The target is the ATP-dependent dethiobiotin synthetase BioD from Planctomycetaceae.

Target sequence: MSSDLPEGNLEVMHGLFITGTDTEVGKTHVTCEIARTLSAAGSRVGLYKPVCSGGISGGDGTIVWDDLQRLNNALPEPVPVDRICPQRFVAPLAPPVAAREEGRTIDEQLLRTGIHGWDDAADVLLVEGVGGLLCPLTDRETVADLAVDFGFPLLIVSPQRLGTINHTLMTVEVARSRGLHVAGIVMNHVVPPADDSVASNAAEIASRAGVPVIAELPYHPSLGLPGSDPDVKIDWWKVIRATADTEGAVDSND

Starting nanobody, numbered sequentially along the chain: QVQLVESGGGLVQTGDSLRLSCAASGRTFSDFTMGWFRQAPGKERELVAAISRRGRNTYYADFAKGRFTISRDNAKNMLYLRMSSLKPEDTAVYYCAARYGYALRLRPEYIHYWGQGTQVTVSS

In silico complex, binder last:
């Protein structure tokens, strides 16, 4: 707090923007774990995925979005799917490409306003990105542009596999170039651990990037989705409320 | 699609008060975090104050704290800046600004919609 009394009420909508180094790195799993942990601690959690592509045809002409089902299941009570993700495409392609394949266009305003349904229902918002930070969202914008607009701290999900150091450092560099605050990294086992490079990835990333590796999540083959791990007690509110120690850092006080 | 029109500027003396208004056209005014920026001749545009979508949270630049009050009326699609104890260094064009998202420390490069500006001149 500055030496002057703050003007106005500093009660803000808190949030976390979950991105990955790529598609299929476990963003949905990590988002669900965070949501369950915050809910178990008594917080009302809102989940928002600005756009989803890659729906699967169910019988009877219905479309199933696996990630959205998993996100909804992480909430104490289910919500209409449009509350989580109002903009969806069937084709398993980058959103603007999927939209074109379906004869549609991306609604840029809806990317940003679809989250507002949570305003009175949530103490904290978890926004799950699509692919990595430079994944196209529209003909002109990437996930990074949307992350800047929301202004939440960024959490990077990195897979425990060969090459992850390079991809994670590239993601951190992009985030910093856009003025995003990287609150931390979560390393996630997307396959059974099979090589020795996995053991050193977290330390190497933390040292080079200067960003904490907050958690390393194990692989759980029997579920296809990791369950809650009672031994991993992350204070996610501390992560969400952290501000950068550097001058000019983005402030989450809204 | 969103148009912002400022009013209330003018010539005043040191110590005077002035209220700026910004009328937004469109029913989506409540979708935006709103702010006031100012630009003095030869200087970069700087944030004066910002206010959250529902008006519950505000941010003020250090020079504005204690002298300026930002407010909004979502029913009327209006943004306001009440300025008191005006000084010659407050002389600038004042701009209404709107952006999506929750951040209150607004930066000019991330503003989605700008007004045309209204001149405030404070004589010594």
């Amino acid at each position: 707090m500055s030496s002057d009394l703050p003007e106005g009420n500093l009660e803000v909508m808190h949030g976390l923007f979950i991105t990955g180094t790529d598609t299929e790195v476990g963003k949905t799993h990590v988002t669900c774990e965070i949501a369950r942990t915050l809910s178990a601690a008594g917080s009302r959690v809102g989940l928002y995925k600005p756009v989803c592509s890659g729906g699967i045809s169910g019988g009877d002409g219905t479309i199933v979005w696996d990630d959205l089902q998993r996100l909804n299941n992480a909430l104490p009570e289910p919500v209409p799917v449009d509350r989580i993700c109002p903009q969806r495409f069937v084709a398993p392609l980058a959103p603007p490409v999927a939209a074109r394949e379906e004869g549609r266009t991306i609604d840029e305003q809806l990317l940003r306003t679809g989250i507002h349904g949570w305003d009175d229902a949530a103490d904290v918002l978890l926004v799950e990105g699509v692919g990595g930070l430079l994944c196209p969202l529209t003909d002109r914008e990437t996930v990074a542009d949307l992350a800047v607009d929301f202004g939440f701290p960024l959490l990077i999900v990195s897979p425990q596999r060969l090459g992850t150091i390079n991809h994670t450092l590239m993601t951190v560099e992009v985030a910093r170039s856009r003025g995003l605050h990287v609150a931390g990294i979560v390393m996630n086992h997307v396959v059974p651990p099979a090589d020795d490079s996995v053991a050193s990835n977290a330390a190497e990333i933390a040292s080079r990037a200067g960003v904490p590796v907050i958690a390393e999540l194990p692989y759980h083959p029997s579920l296809g989705l990791p369950g809650s791990d009672p031994d991993v007690k992350i204070d996610w509110w501390k992560v969400i409320r952290a501000t950068a120690d550097t001058e000019g850092a983005v402030d989450s006080n809204d | 699609q969103v148009q912002l029109v400022e009013s209330g500027g003018g010539l005043v003396q040191t110590g005077d008060s002035l209220r700026l208004s910004c009328a937004a056209s469109g029913r989506t005014f409540s979708d935006f975090t709103m702010g006031w920026f100012r630009q003095a001749p030869g200087k970069e545009r700087e944030l004066v104050a910002a206010i959250s979508r529902r008006g519950r949270n505000t941010y003020y630049a250090d020079f504005a704290k204690g002298r300026f009050t930002i407010s909004r009326d979502n029913a009327k699609n209006m943004l306001y800046l009440r300025m008191s104890s005006l000084k010659p260094e407050d002389t600038a064009v004042y701009y209404c600004a709107a952006r999506y998202g929750y951040a209150l420390r607004l930066r000019p490069e991330y503003i989605h919609y700008w007004g045309q500006g209204t001149q405030v001149t404070v004589s010594s």

Nothing here is measured in a lab: every structure and outcome is a computed prediction.

## Trial 1: positions 28, 102 and 105

The binder mutations are Thr28 to Pro, Tyr102 to Ala and Arg105 to Tyr. Only Tyr102, in CDR3, has steady contacts: it nestles among target Met13, Ile115, Leu125 and Phe152 and hydrogen-bonds to Asp119. Predicted affinity stands far below that of the starting design, which remains the current lead. No reliable binding mode emerges. Removing a ring from that hydrophobic patch is a plausible cause, though the other mutations may contribute.

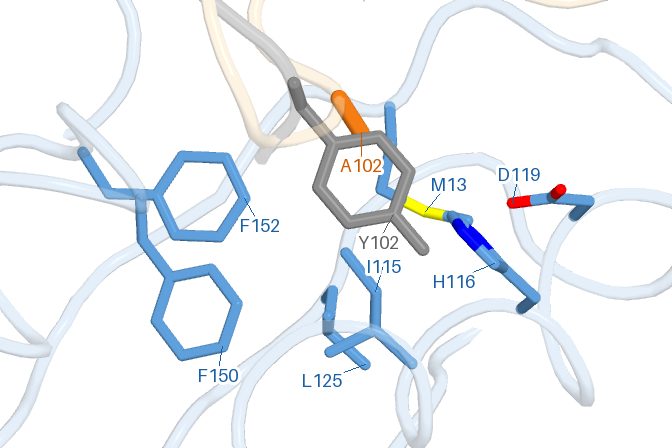
Tyr102 to Ala beside target Met13, Ile115, Leu125 and Phe152, with the old side chain gray, the new one orange and target residues blue. These views use one predicted model apiece and draw its polar contacts as dashes; the description keeps to bonds found in a majority of the models.

## Trial 2: positions 53, 57 and 105

Arg53 goes to Gln, Asn57 to Asp and Arg105 to Glu. In CDR2, Arg53 lies against target His116, hydrogen-bonds to it and salt-bridges to Asp119, while Asn57 grazes the loop around target Glu11. The predicted change in binding is a large decrease. The complex cannot be modelled convincingly. All three mutations make the binder more negative, which probably suits this acidic surface poorly.

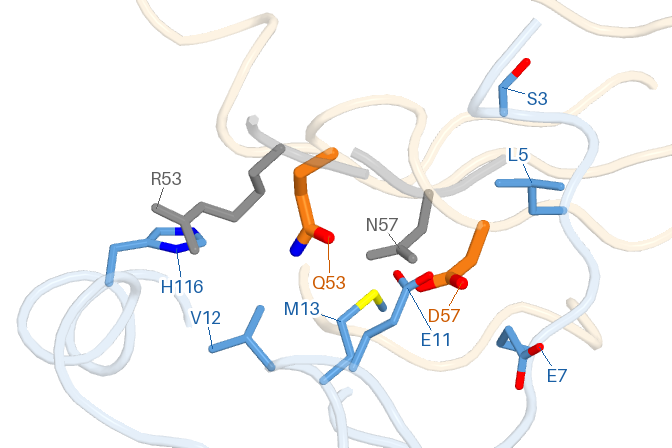
Asn57 to Asp and Arg53 to Gln near target Glu11, Val12 and His116.

## Trial 3: positions 57, 107 and 110

Asn57 becomes Lys, Arg107 becomes Lys and Tyr110 becomes Ile. Asn57 makes only glancing contacts and Arg107 no steady ones, but Tyr110 rests on target Val148 and hydrogen-bonds to the Arg178 backbone. With these mutations, the binder is expected to hold more loosely. It repositions, with Lys57 against target Val12, Lys107 brushing Glu247 and Ile110 scarcely reaching Val148. Isoleucine's shorter reach and lost hydrogen bond may be responsible.

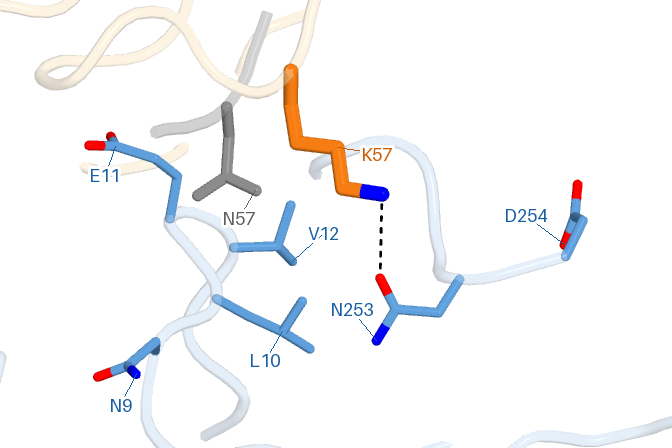
Asn57 to Lys near target Asn9, Glu11 and Val12.

## Trial 4: positions 27, 102 and 110

Arg27, clear of the target in CDR1, goes to Tyr. Tyr102 in the hydrophobic patch goes to Phe, and Tyr110, beside target Val148, to Arg. Computed affinity improves, making this the current lead.

Phe102 gives up the bond to target Asp119, keeps its hydrophobic partners and adds His116. Arg110 retains Val148 but not the Arg178 bond, and Tyr27 stays unengaged. As the binder resettles, its Ser52 and Arg54 gain hydrogen bonds to target Glu11, and its Tyr100 leaves Gln109. The patch may prefer a fully nonpolar ring, but no mutation can take sole credit.

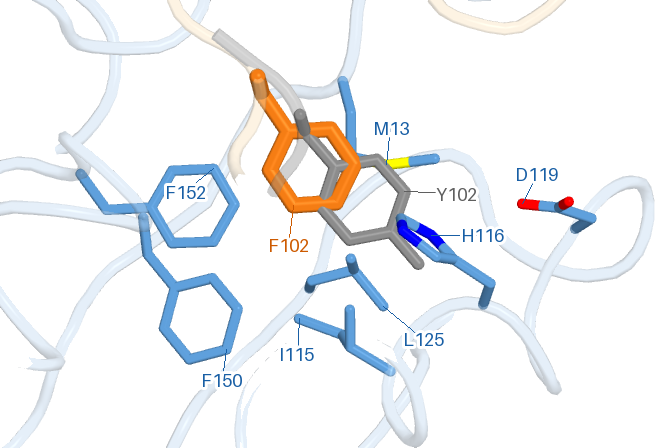
Tyr102 to Phe among target Met13, Ile115, His116, Asp119 and Phe152.

## Trial 5: positions 53 and 57

Arg53 goes to Tyr and Asn57 to Leu. Arg53 holds target His116, Asp119 and, through its backbone, Glu11, while Asn57 now leans on Val12. The predicted outcome is a loss of affinity. In a shifted complex, Tyr53 contacts target Met13, His116 and Asp119, and Leu57 makes only fleeting contacts. Tyr53 hydrogen-bonds to Asp119, but a neutral hydroxyl probably substitutes poorly for a salt bridge.

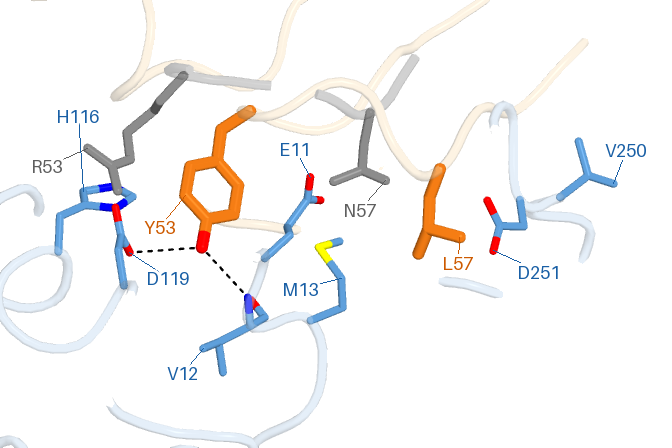
Arg53 to Tyr and Asn57 to Leu near target Glu11, Val12, His116 and Asp119.

## Trial 6: position 103

Ala103, a CDR3 residue with no lasting target contact, becomes Pro. Predicted affinity stands above the current lead's, so the proline carries forward. It settles against target Gly151, while the binder shifts and its Gly55 loses a backbone bond to Glu11. Glycine leaves room for a close approach, and proline may also stiffen the loop beside binder Phe102.

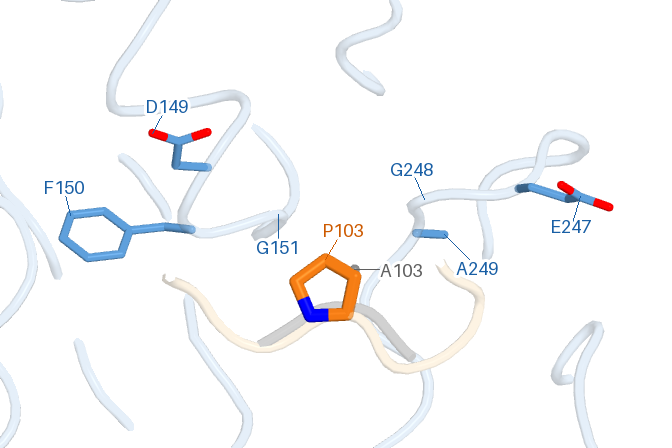
Ala103 to Pro beside target Asp149, Phe150 and Gly151.

## Trial 7: position 105

Arg105, in CDR3 and now lying against target Glu247, becomes Gly. Modelled binding shows a large decrease. Gly105 loses the contact and the binder moves, with no rescue from new contacts between its Thr33 and target Leu10 and Glu11. This single mutation shows that the position matters, perhaps by placing positive charge near the target's acidic tail. Glycine may also loosen the loop.

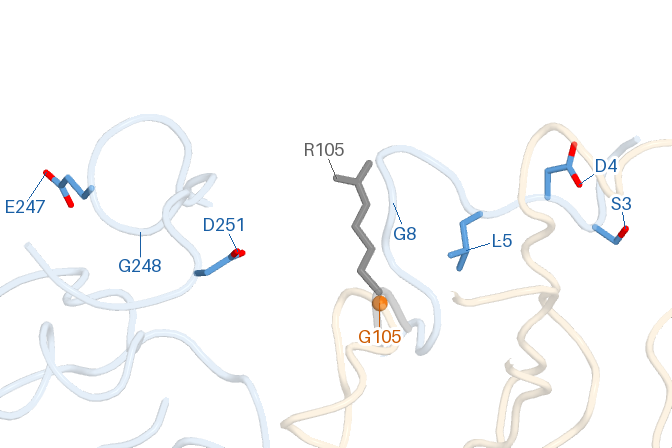
Arg105 to Gly near target Glu247, Gly248 and Asp251.

## Trial 8: positions 99, 102 and 109

In CDR3, Arg99 goes to Asn, Phe102 back to Tyr and Glu109 to Ser. Arg99 hydrogen-bonds to the backbone of target Val148 and Asp149, Phe102 fills the hydrophobic patch, and Glu109 is unengaged. So mutated, the binder is predicted to hold far more loosely. It shifts, Asn99 and Ser109 find no partners, and Tyr102 keeps only target Met13 and Phe152. Since the starting design accommodates Tyr102, I suspect mainly Asn99, which is probably too short to reach that backbone.

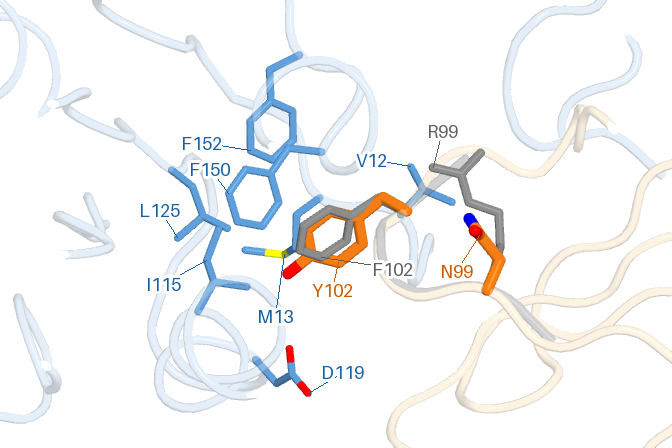
Phe102 to Tyr and Arg99 to Asn, with target Met13, Ile115, Phe150 and Phe152.

## Trial 9: position 102

Phe102, surrounded by target Met13, Ile115, His116, Phe150 and Phe152, becomes Leu. Computed affinity declines relative to the current lead. Leu102 keeps only Ile115 and Phe152, adding a backbone bond to target Asp149. The binder moves, and its Arg99, Arg110 and His112 each lose a hydrogen bond. Hydrophobicity alone seems insufficient, as a broad ring spans the patch better.

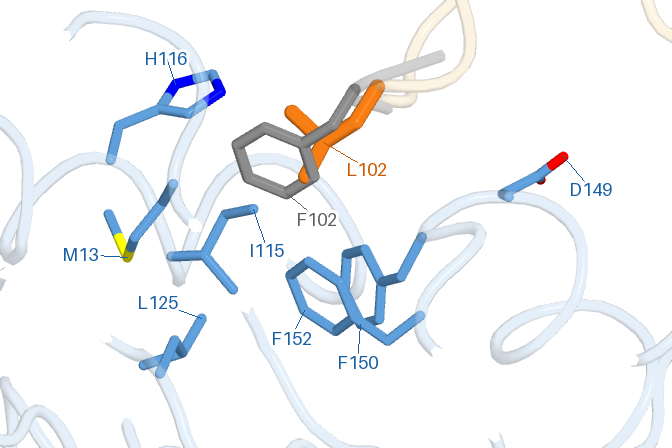
Phe102 to Leu among target Met13, Ile115, His116, Phe150 and Phe152.

## Trial 10: position 59

Tyr59, in CDR2 with no persistent target partner, becomes Leu. The prediction is essentially no change in affinity, and the current lead keeps Tyr. Leu59 also stays off the target, which likely explains the indifference.

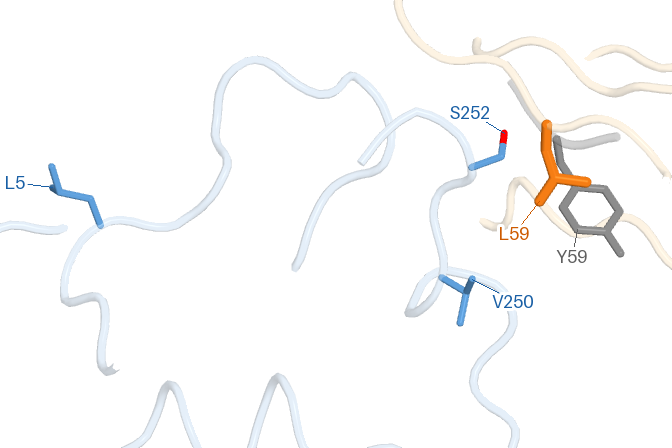
Tyr59 to Leu, with target Leu5, Val250 and Ser252.

## Trial 11: positions 27 and 29

In CDR1, Tyr27 returns to Arg and Phe29 becomes Leu. Neither old residue engages the target. Predicted affinity stands above the current lead's, and both mutations carry forward.

Arg27 now lies against target Gln109 and hydrogen-bonds to it, while Leu29 stays off the interface. The binder resettles, gaining an Arg54 salt bridge to target Asp119, an Asn57 bond to the Glu11 backbone and an Arg105 contact with Asp251. Arg27 has no such contact in the starting design, so Leu29 or earlier mutations may help position it.

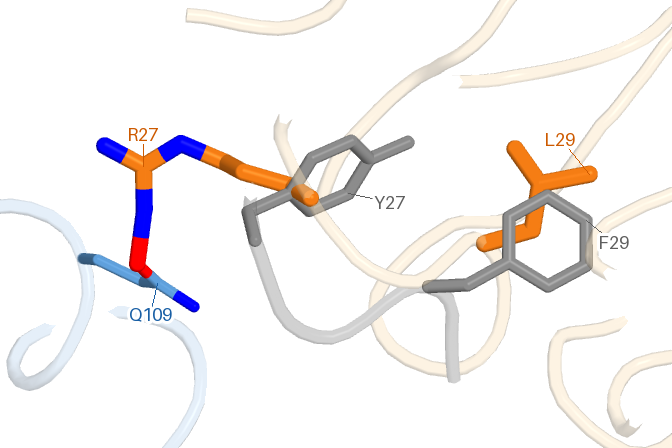
Tyr27 to Arg and Phe29 to Leu, with target Gln109.

## Trial 12: positions 53 and 57

Arg53, which grips target His116 and Asp119, becomes Ile. Asn57, which rests on target Glu11 and bonds to its backbone, becomes Ser. Predicted binding decreases sharply. Ser57 keeps the hydrogen bond but not the packing, and Ile53 touches His116 with no polar bonds. Losing the arginine's hydrogen bond and salt bridge is the likelier cause.

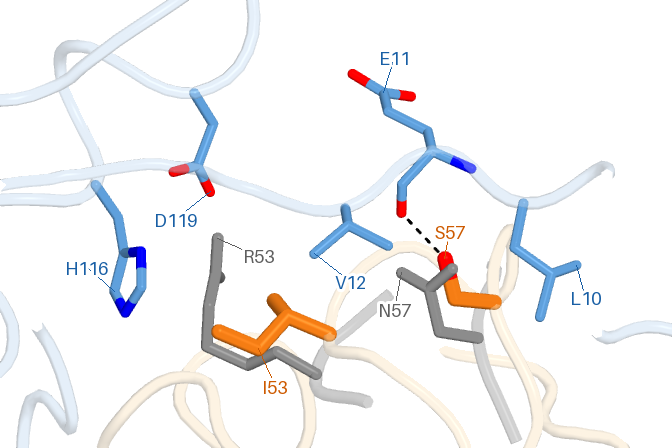
Asn57 to Ser and Arg53 to Ile near target Glu11, His116 and Asp119.

## Trial 13: positions 31, 58 and 105

Asp31 goes to Lys, Thr58 to Val and Arg105 to Ile. Asp31 hydrogen-bonds to target Gln109 and touches Thr113, Thr58 bonds to the Gly8 backbone, and Arg105 salt-bridges to Asp251. The resulting binder is expected to hold far more loosely. No dependable complex forms. Valine lacks a hydroxyl, isoleucine lacks charge and lysine reverses one, so any could contribute.

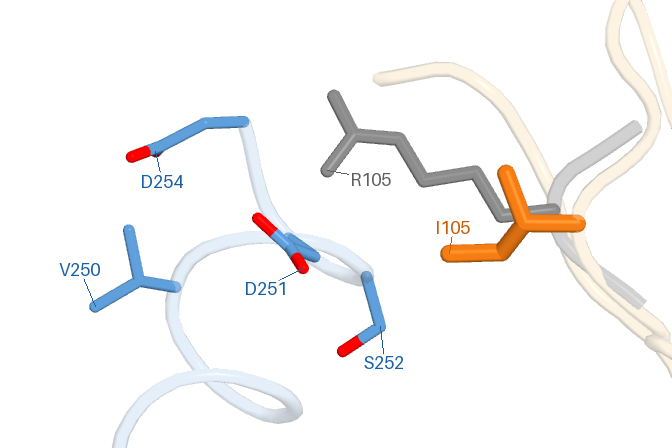
Arg105 to Ile, overlaid on the earlier design's pose, near target Val250, Asp251 and Asp254.

## Trial 14: positions 99 and 100

Arg99, bonded to the backbone of target Val148 and Asp149, becomes Asp. Tyr100, lying against target Arg112 and Thr113, becomes Phe. Computed affinity falls far below the current lead's. The binder's placement is uncertain, but Asp99 cannot donate arginine's side-chain hydrogen bonds and would probably repel target Asp149.

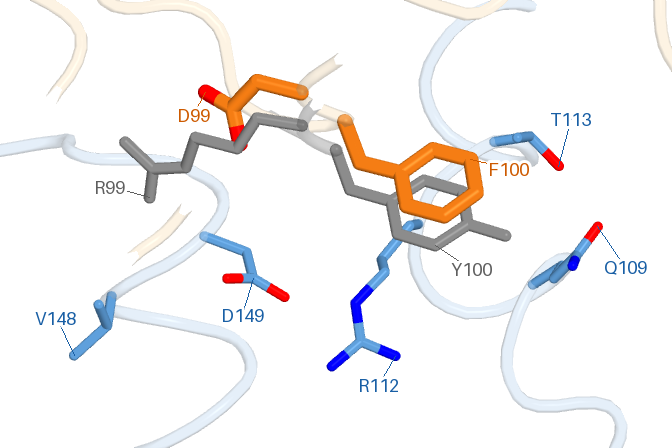
Tyr100 to Phe and Arg99 to Asp near target Arg112, Thr113, Val148 and Asp149.

## Trial 15: positions 53, 54 and 100

Arg53 goes to Val, Arg54 to Tyr and Tyr100 to Phe. The arginines both salt-bridge to target Asp119, Arg53 also holds His116 and Arg54 reaches Asp120, while Tyr100 covers Arg112 and Thr113. The predicted outcome is a large loss of affinity. No trustworthy arrangement appears, plausibly because both charges facing the aspartates are gone. Phe100 is never tested alone, so its role is unresolved.

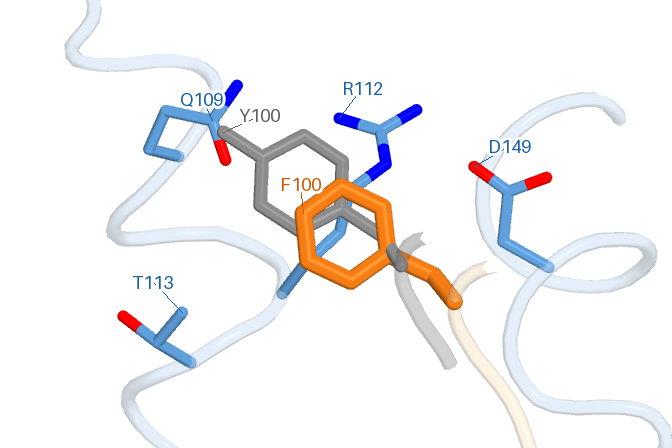
Tyr100 to Phe near target Gln109, Arg112 and Thr113.

## What the predictions favor

The best design comes from trial 11, with a confidently modelled interface and predicted binding far better than at the start. Its net mutations are Phe29 to Leu, Tyr102 to Phe, Ala103 to Pro and Tyr110 to Arg.

Final sequence: QVQLVESGGGLVQTGDSLRLSCAASGRTLSDFTMGWFRQAPGKERELVAAISRRGRNTYYADFAKGRFTISRDNAKNMLYLRMSSLKPEDTAVYYCAARYGFPLRLRPERIHYWGQGTQVTVSS

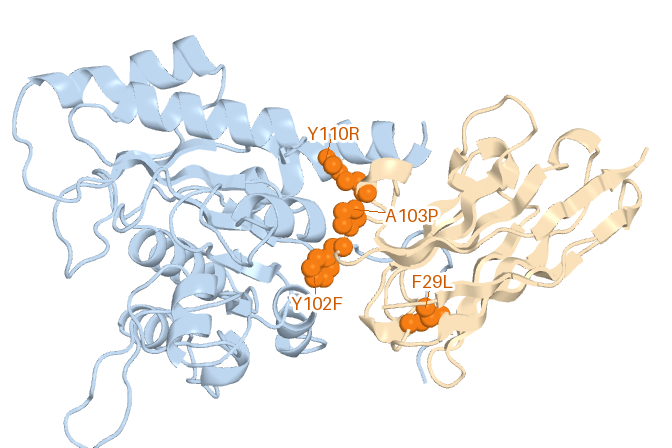
The final complex, with the target pale blue, the binder pale orange and side chains that differ from the start as orange spheres.

The predictions favor an aromatic ring at binder position 102, preferably Phe, in the patch formed by target Met13, Ile115, Leu125, Phe150 and Phe152. Next to it, they favor Pro103 against target Gly151.

Around that core, they favor arginines facing acidic residues: binder Arg53, Arg54 and Arg56 at target Asp119 and Asp120, Arg99 at Asp149, and Arg105 at Asp251. Binder Arg27 and Asp31 add hydrogen bonds to target Gln109, Asn57 and Thr58 to the N-terminal loop, Arg110 to the Arg178 backbone and His112 to Asp149, while Tyr100 covers Arg112 and Thr113.

Avoid shrinking the ring at 102 or making binder positions 53, 99 and 105 neutral or acidic. Every such variant is predicted to bind worse, though only 102 and 105 are tested in isolation.